# Designing a minibinder against a Peptoniphilus N-acetyltransferase domain-containing protein

Target sequence: MRGFFIGYKDTKQKRKEKLMNIQNDGKQFYVGDASDPKAFLAYEYVDEHTVRAYHTVTKKEMQGQGMAWKLYAAFMDFVKKENLKVRPDCSYVKKKMEASEEDRPYLAE

Starting binder sequence: SKLLYNAVLKLALNNRKYVEEELKVIGYPDPKKFDYEKFAKFLVKEMEKEGITGEIPSEESFQEFNHAMDDAQDKFFDELGEKLELERKLNQ

Modelled complex:
């Protein structure tokens, strides 16, 4: 049923399109100052086609604003656009990817 | 737990602007009348499945709390948005 309901896809896409202005400096997705972010998801290449996501952090001032899922969504958009695979060395990213039929194929073997 | 519920409700109420923005995106008809107690109960139920108790003795437990709450919010808005979109299509 999930992939059959166009309405579900429309809602998820709308929410993704309204993401905060999240930046990527080549080693993290973040909000605020790159040298001291208010929230971030850290990643690094482990080879040409694979990244590891290894740290997802939200400072107290950003609590309750959905920062972790927003950072995850921005990271996965990058992964899909660059056709990468992900080694989820962060338990949050691992949980999100494993629970998502759409994102699961991007898990590194 | 009562400790977790009180913490989650307080955070949700202190983030009304964020919650109302999410509600507007999914087409909720009156964001100002949104039931924050029902919202907090949903979040707590999801967070308890992840083992969150509301006790935060370390930076690690603080981030686990944040991750679980953010994930529960994501699920709530996706499910509510799917329900509202389906209702709109049934009325066409």
């Amino acid at each position: 049923m999930r992939g059959f309901f166009i309405g579900y896809k429309d809602t998820k896409q709308k929410r993704k399109e309204k993401l905060m202005n999240i930046q990527n400096d080549g080693k993290q997705f973040y909000v605020g100052d790159a040298s001291d972010p208010k929230a971030f998801l850290a990643y690094e290449y482990v080879d040409e086609h694979t990244v590891r996501a290894y740290h997802t952090v939200t400072k107290k001032e950003m609590q309750g604003q959905g920062m972790a899922w927003k950072l995850y969504a921005a990271f996965m958009d990058f992964v899909k656009k660059e056709n990468l695979k992900v080694r989820p060395d962060c338990s949050y990213v691992k949980k999100k990817m494993e629970a998502s039929e759409e994102d699961r194929p991007y898990l590194a073997e | 737990s009562k400790l977790l519920y009180n913490a989650v409700l307080k955070l949700a109420l202190n983030n009304r602007k964020y919650v109302e923005e999410e509600l507007k995106v999914i087409g909720y008809p009156d964001p100002k009348k949104f039931d924050y107690e029902k919202f907090a109960k949903f979040l707590v139920k999801e967070m308890e499945k992840e083992g969150i108790t509301g006790e935060i003795p370390s930076e690690e437990s603080f981030q686990e709390f944040n991750h679980a709450m953010d994930d529960a919010q994501d699920k709530f808005f996706d499910e509510l948005g799917e329900k509202l979109e389906l209702e709109r299509k049934l009325n066409q």

Every structure here is modelled, and every reported effect comes from a computed assessment of the interface, not from measurement.

## The middle of binder helix 3

Round 1. What happens when D70E lengthens an acidic side chain in binder helix 3?

Result: Predicted affinity decreases sharply, and the starting design remains the current lead. Binder D70 hydrogen-bonds to the backbone of target G66, M67 and A68, where a loop enters a helix. Aspartate suits the exposed backbone NH groups at such sites, and glutamate may reach too far, but the variant cannot be placed reliably on the target.

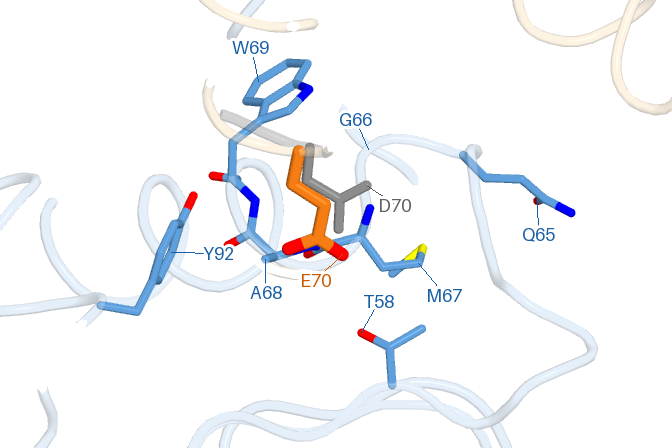
D70E is overlaid on the earlier pose near target G66, M67 and A68, with the old side chain gray, the new one orange and target residues blue. Dashes in these pictures mark polar contacts in a single prediction; only those that persist from model to model count as bonds in the text.

Round 2. How does reversing the same charge with D70K fare?

Result: The calculation strongly disfavors it, so D70 stays. Again the binding arrangement is too uncertain to assign new contacts. Together, the two mutations suggest that this site needs a side chain that is both short and able to accept hydrogen bonds.

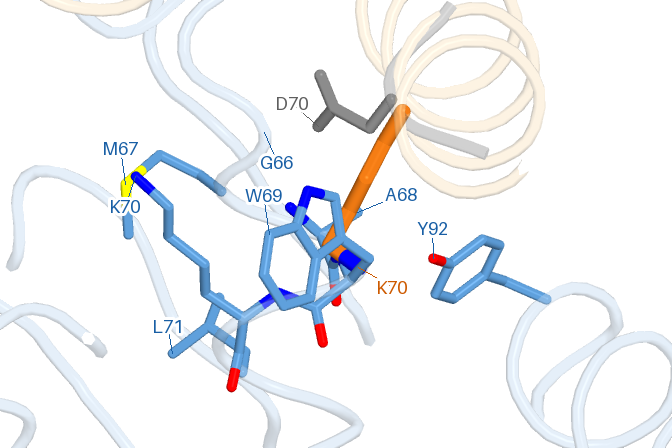
D70K is overlaid on the earlier pose near target G66, M67, A68 and W69.

Round 3. What does D74W, one helical turn further along, do?

Result: Predicted affinity increases, and this variant becomes the current lead. Binder D74 forms salt bridges with target K12, R15 and K96 and rests against W69. Tryptophan gives up the bridges and lies against R15 and W69, while binder E22 gains a bridge to target K70. Despite the positive charges nearby, an acid may be a poor neighbor for the W69 ring.

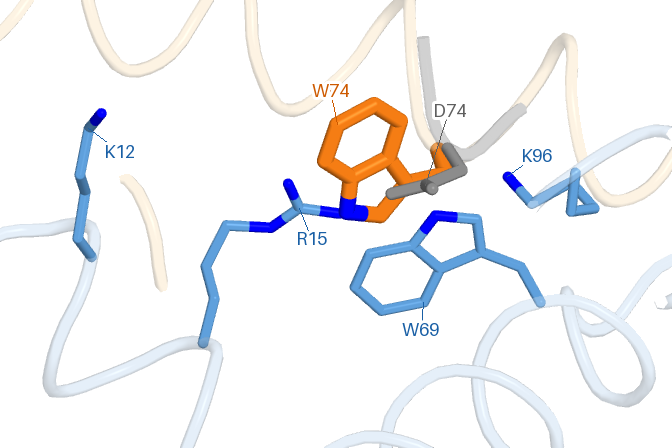
D74W is shown with target K12, R15, W69 and K96.

## Binder helices 1 and 2

Round 4. What follows when F39Y adds a hydroxyl group in helix 2?

Result: The variant scores above the current lead, so Y39 is carried forward with W74. Neither ring at position 39 keeps a consistent contact with the target, and binder Y18 loses a hydrogen bond to the backbone of target Q65. The contacts do not explain the gain.

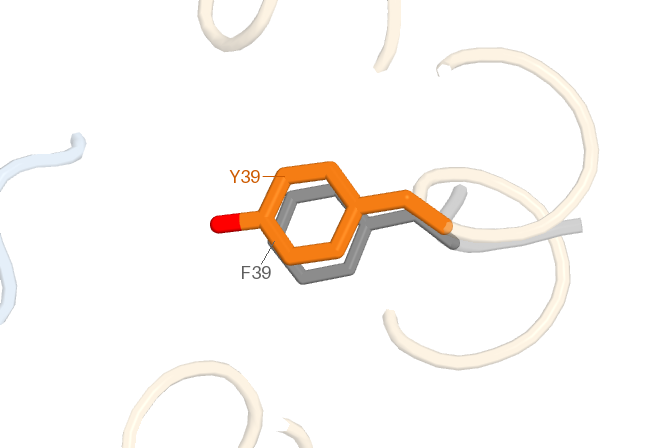
F39Y is shown with no target residue close enough to draw.

Round 5. How does E22W in helix 1 compare?

Result: It is predicted to be damaging, and E22 is retained. A salt bridge to target R15 gives way to packing against R15 and K18. Charge pairing seems to be worth more here than a large ring, even though binder Y18 recovers its bond to target Q65.

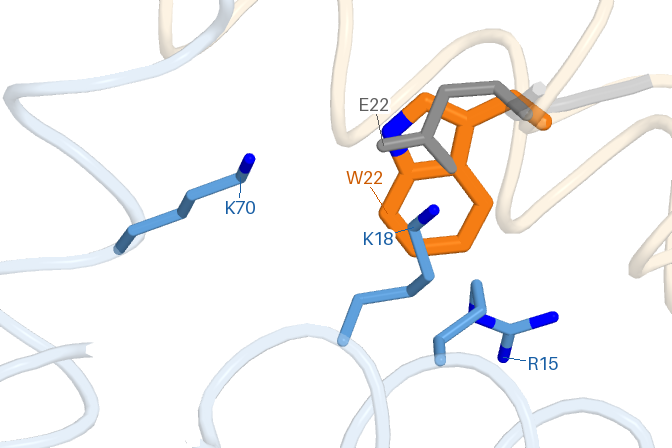
E22W is shown with target R15, K18 and K70.

## Along the length of binder helix 3

Round 6. What is the effect of W74N, which swaps the large ring for a small amide?

Result: The calculation favors it, and the current lead now carries Y39 and N74. Asparagine keeps the contact with target W69 and hydrogen-bonds to R15, while binder F77 settles against R15 in place of the tryptophan. A large ring is evidently unnecessary, so the earlier gain may have come from removing the acid.

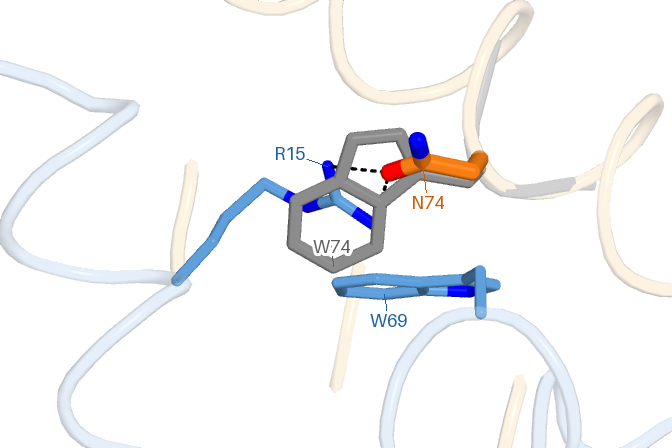
W74N is shown with target R15 and W69.

Round 7. What does F62T do near the start of the helix?

Result: Predicted affinity decreases, so F62 stays. The phenylalanine lies against target K60 and Q63, whereas threonine only grazes Q63. The ring probably fits the carbon-rich stems of these polar side chains in a way that threonine cannot.

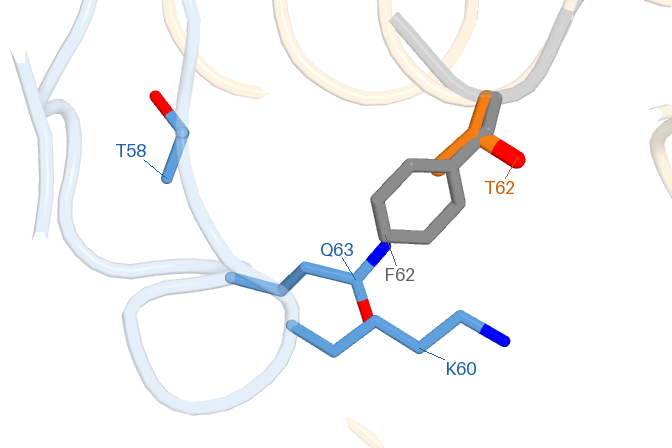
F62T is shown with target T58, K60 and Q63.

Round 8. How does the acid-to-hydrophobic mutation D78I fare?

Result: It scores about level with the current lead and is not adopted. The salt bridge from binder D78 to target R15 becomes a glancing contact, and binder D70 loses its packing against target M67. The bridge appears dispensable, perhaps because binder E22 also pairs with R15.

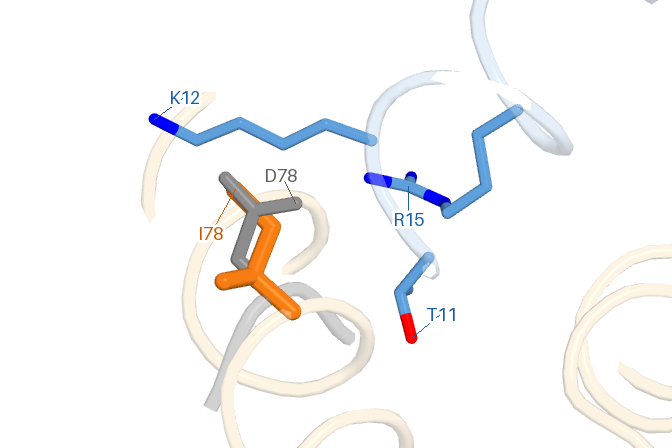
D78I is shown with target T11, K12 and R15.

Round 9. What happens with R88K near the binder's C-terminus?

Result: Predicted affinity is essentially unchanged, and R88 remains. Arginine only brushes target T11, and lysine has no lasting contact, although binder E85 now rests against T11. This fits a peripheral position that contributes little.

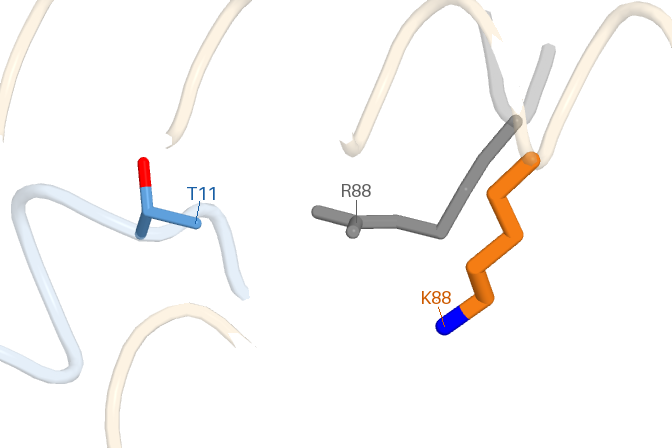
R88K is shown with target T11.

## Around target K95 and K12

Round 10. What does E50S in binder helix 2 change?

Result: The variant scores below the current lead and is set aside. Binder E50 forms a salt bridge with target K95, which the short, neutral serine scarcely reaches. Losing that charge pair is the likely cost.

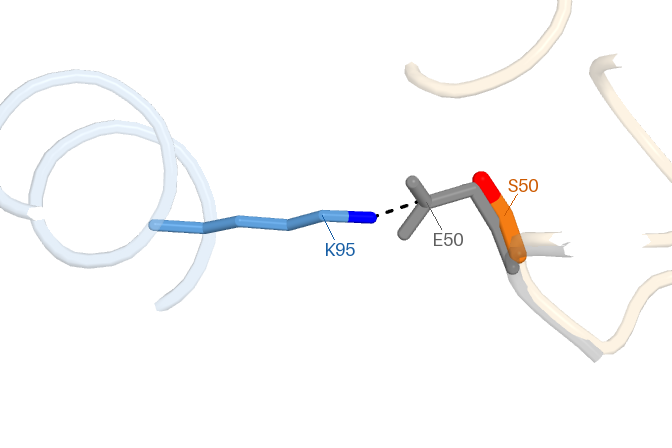
E50S is shown with target K95.

Round 11. How does E82A in binder helix 3 compare?

Result: It is predicted to be tolerated, with no clear gain, so E82 stays. Alanine gives up a salt bridge to target K12 and makes no stable contact in its place. As with D78, a charge pair with the target's N-terminal helix seems optional from this end of binder helix 3.

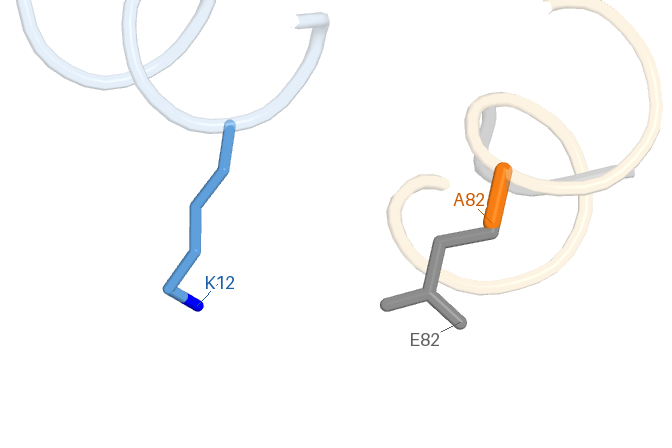
E82A is shown with target K12.

## The target's T56 to Q63 segment and nearby helices

Round 12. What is the effect of N66T in binder helix 3?

Result: The calculation has no clear preference, and N66 is kept. Threonine loses the hydrogen bond to the backbone of target T58, but still sits against T58 and Q63 and bonds to the latter. New contacts from binder F62 to target K59 and from binder F65 to target Q63 may compensate.

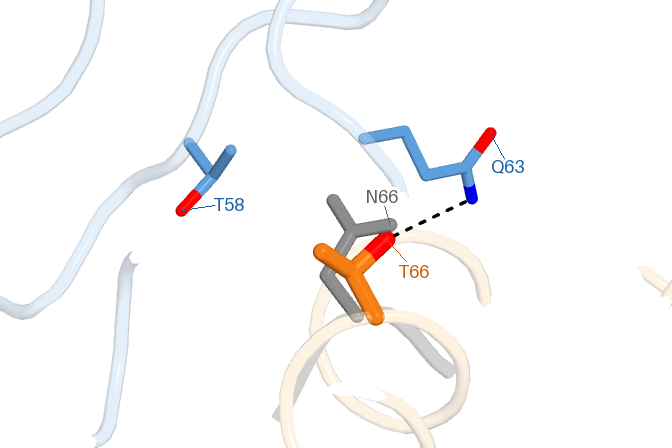
N66T is shown with target T58 and Q63.

Round 13. What happens when F62G removes that binder side chain altogether?

Result: The calculation disfavors it, leaving the current lead unchanged. The packing against target K60 and Q63 disappears, again suggesting that the ring's fit matters. Glycine may also make the binder helix less stable.

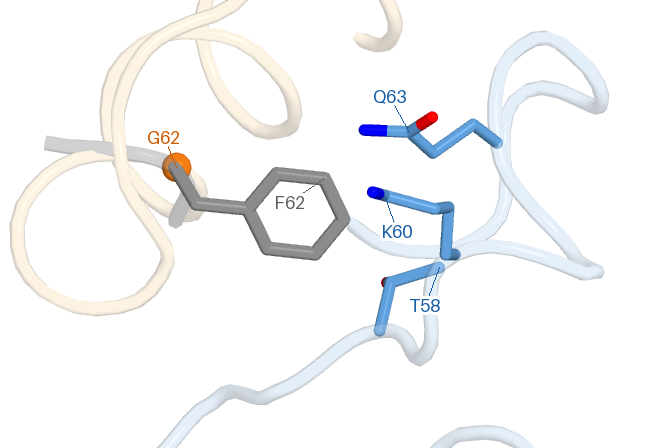
F62G is shown with target T58, K60 and Q63.

Round 14. How does D71A, in the middle of binder helix 3, fare?

Result: It scores far below the current lead, so D71 stays. The aspartate hydrogen-bonds to target Y92, forms salt bridges with K95 and K96, and nestles against Y92 and K96. Alanine keeps none of this, and binder E22, N66 and D70 also lose contacts. D71 therefore appears to anchor more of the interface than its own surroundings.

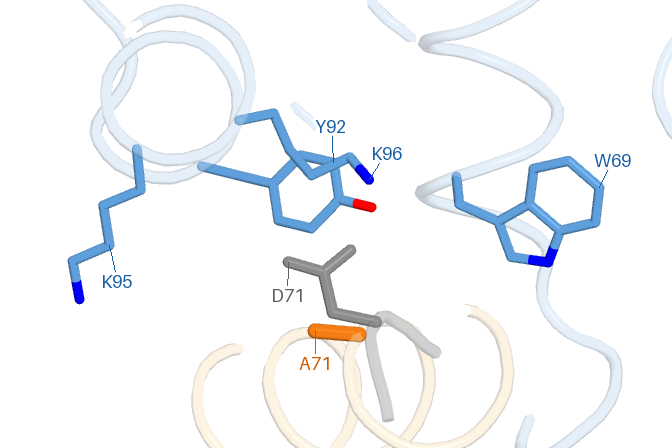
D71A is shown with target W69, Y92, K95 and K96.

Round 15. What does F62D do by placing an acid early in binder helix 3?

Result: It is predicted to be severely damaging and is not kept. Aspartate loses the ring's contacts with target K60 and Q63 and forms no lasting salt bridge with K60. Binder L11 also parts from target Q63, and binder E22 from target K70. A nearby lysine does not guarantee that an acid will find a partner.

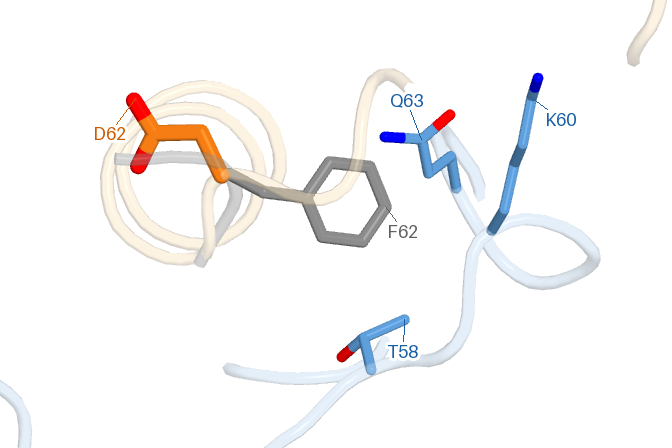
F62D is shown with target T58, K60 and Q63.

Round 16. What follows when N74K adds a positive charge to binder helix 3?

Result: Predicted affinity stays about the same, and N74 remains. Lysine still lies against target W69 but loses the hydrogen bond to R15, and binder V25 and I26 lose some packing against the target's N-terminal helix. Tryptophan, asparagine and lysine differ widely, so their shared advantage may simply be the absence of negative charge.

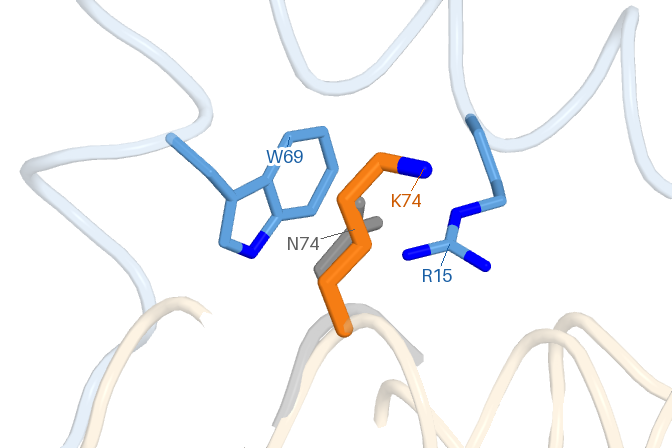
N74K is shown with target R15 and W69.

Round 17. How does F62Y, which adds a hydroxyl to the binder's ring, compare?

Result: Predicted affinity decreases, so F62 is retained. Tyrosine keeps the packing against target K60 and Q63 and adds a hydrogen bond to the K60 backbone. However, binder L11 loses contact with target Q63, and binder N66 no longer rests against target T58. Accommodating the hydroxyl may disturb the neighboring fit by more than the new bond repays.

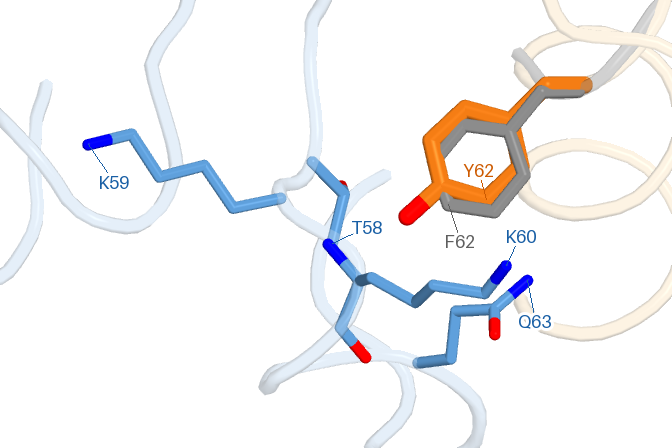
F62Y is shown with target T58, K59, K60 and Q63.

Round 18. What is the effect of Q63D in binder helix 3?

Result: The calculation strongly disfavors it, and the current lead stands. Binder Q63 lies against target V57 and hydrogen-bonds to the T58 backbone, whereas aspartate only skims T56. Binder N66 loses its hold on T58 as well. Glutamine's reach and its ability to donate hydrogen bonds probably suit this target strand.

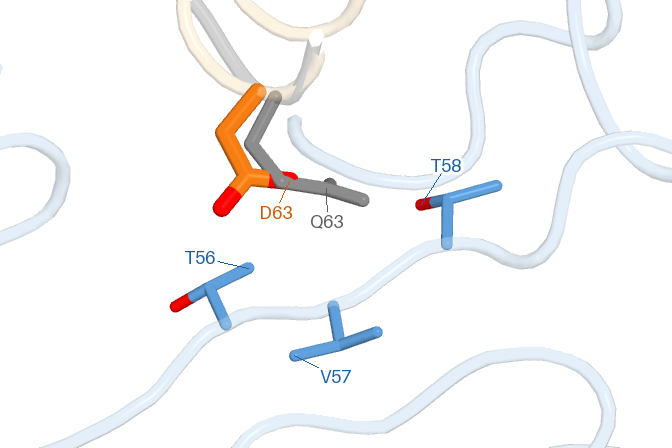
Binder Q63D is shown with target T56, V57 and T58.

## The whole interface

The best design overall comes from round 6. It differs from the start by F39Y/D74N and scores far above it.

Final binder sequence: SKLLYNAVLKLALNNRKYVEEELKVIGYPDPKKFDYEKYAKFLVKEMEKEGITGEIPSEESFQEFNHAMDDAQNKFFDELGEKLELERKLNQ

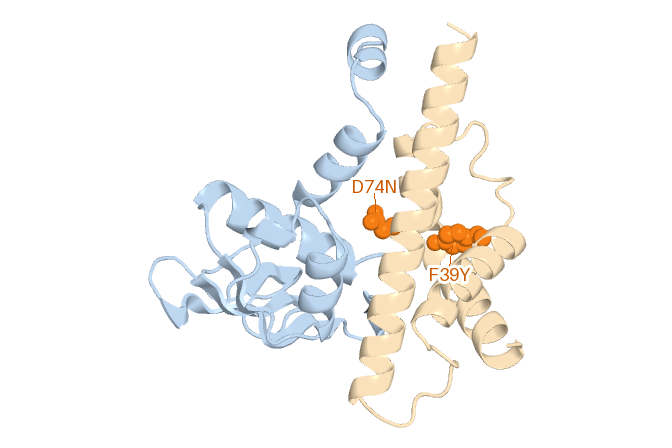
The final complex is shown with the target pale blue, the binder pale orange and the side chains of F39Y/D74N as orange spheres.

The predictions favor a binder whose helix 3 presents closely fitted polar side chains. Binder D70 supplies a short acid for the backbone of target G66 to A68, D71 an acid for target Y92, K95 and K96, and Q63 a long amide for the strand at target V57 and T58. Every replacement tried at these positions carries a large predicted cost.

Around them, the calculation prefers phenylalanine at binder position 62, against target K60 and Q63, and glutamates at 22 and 50, paired with target R15 and K95 respectively. Beside target W69, it favors a non-acidic residue at binder position 74, with asparagine and lysine about equal. Tyrosine is favored at 39 for reasons the contacts leave open. Binder positions 66, 78, 82 and 88 each tolerate the one mutation tried.

The predictions argue against lengthening D70 or reversing its charge, stripping the acid from 22, 50 or 71, placing aspartate at 62, 63 or 74, and shrinking F62 or adding a hydroxyl to it.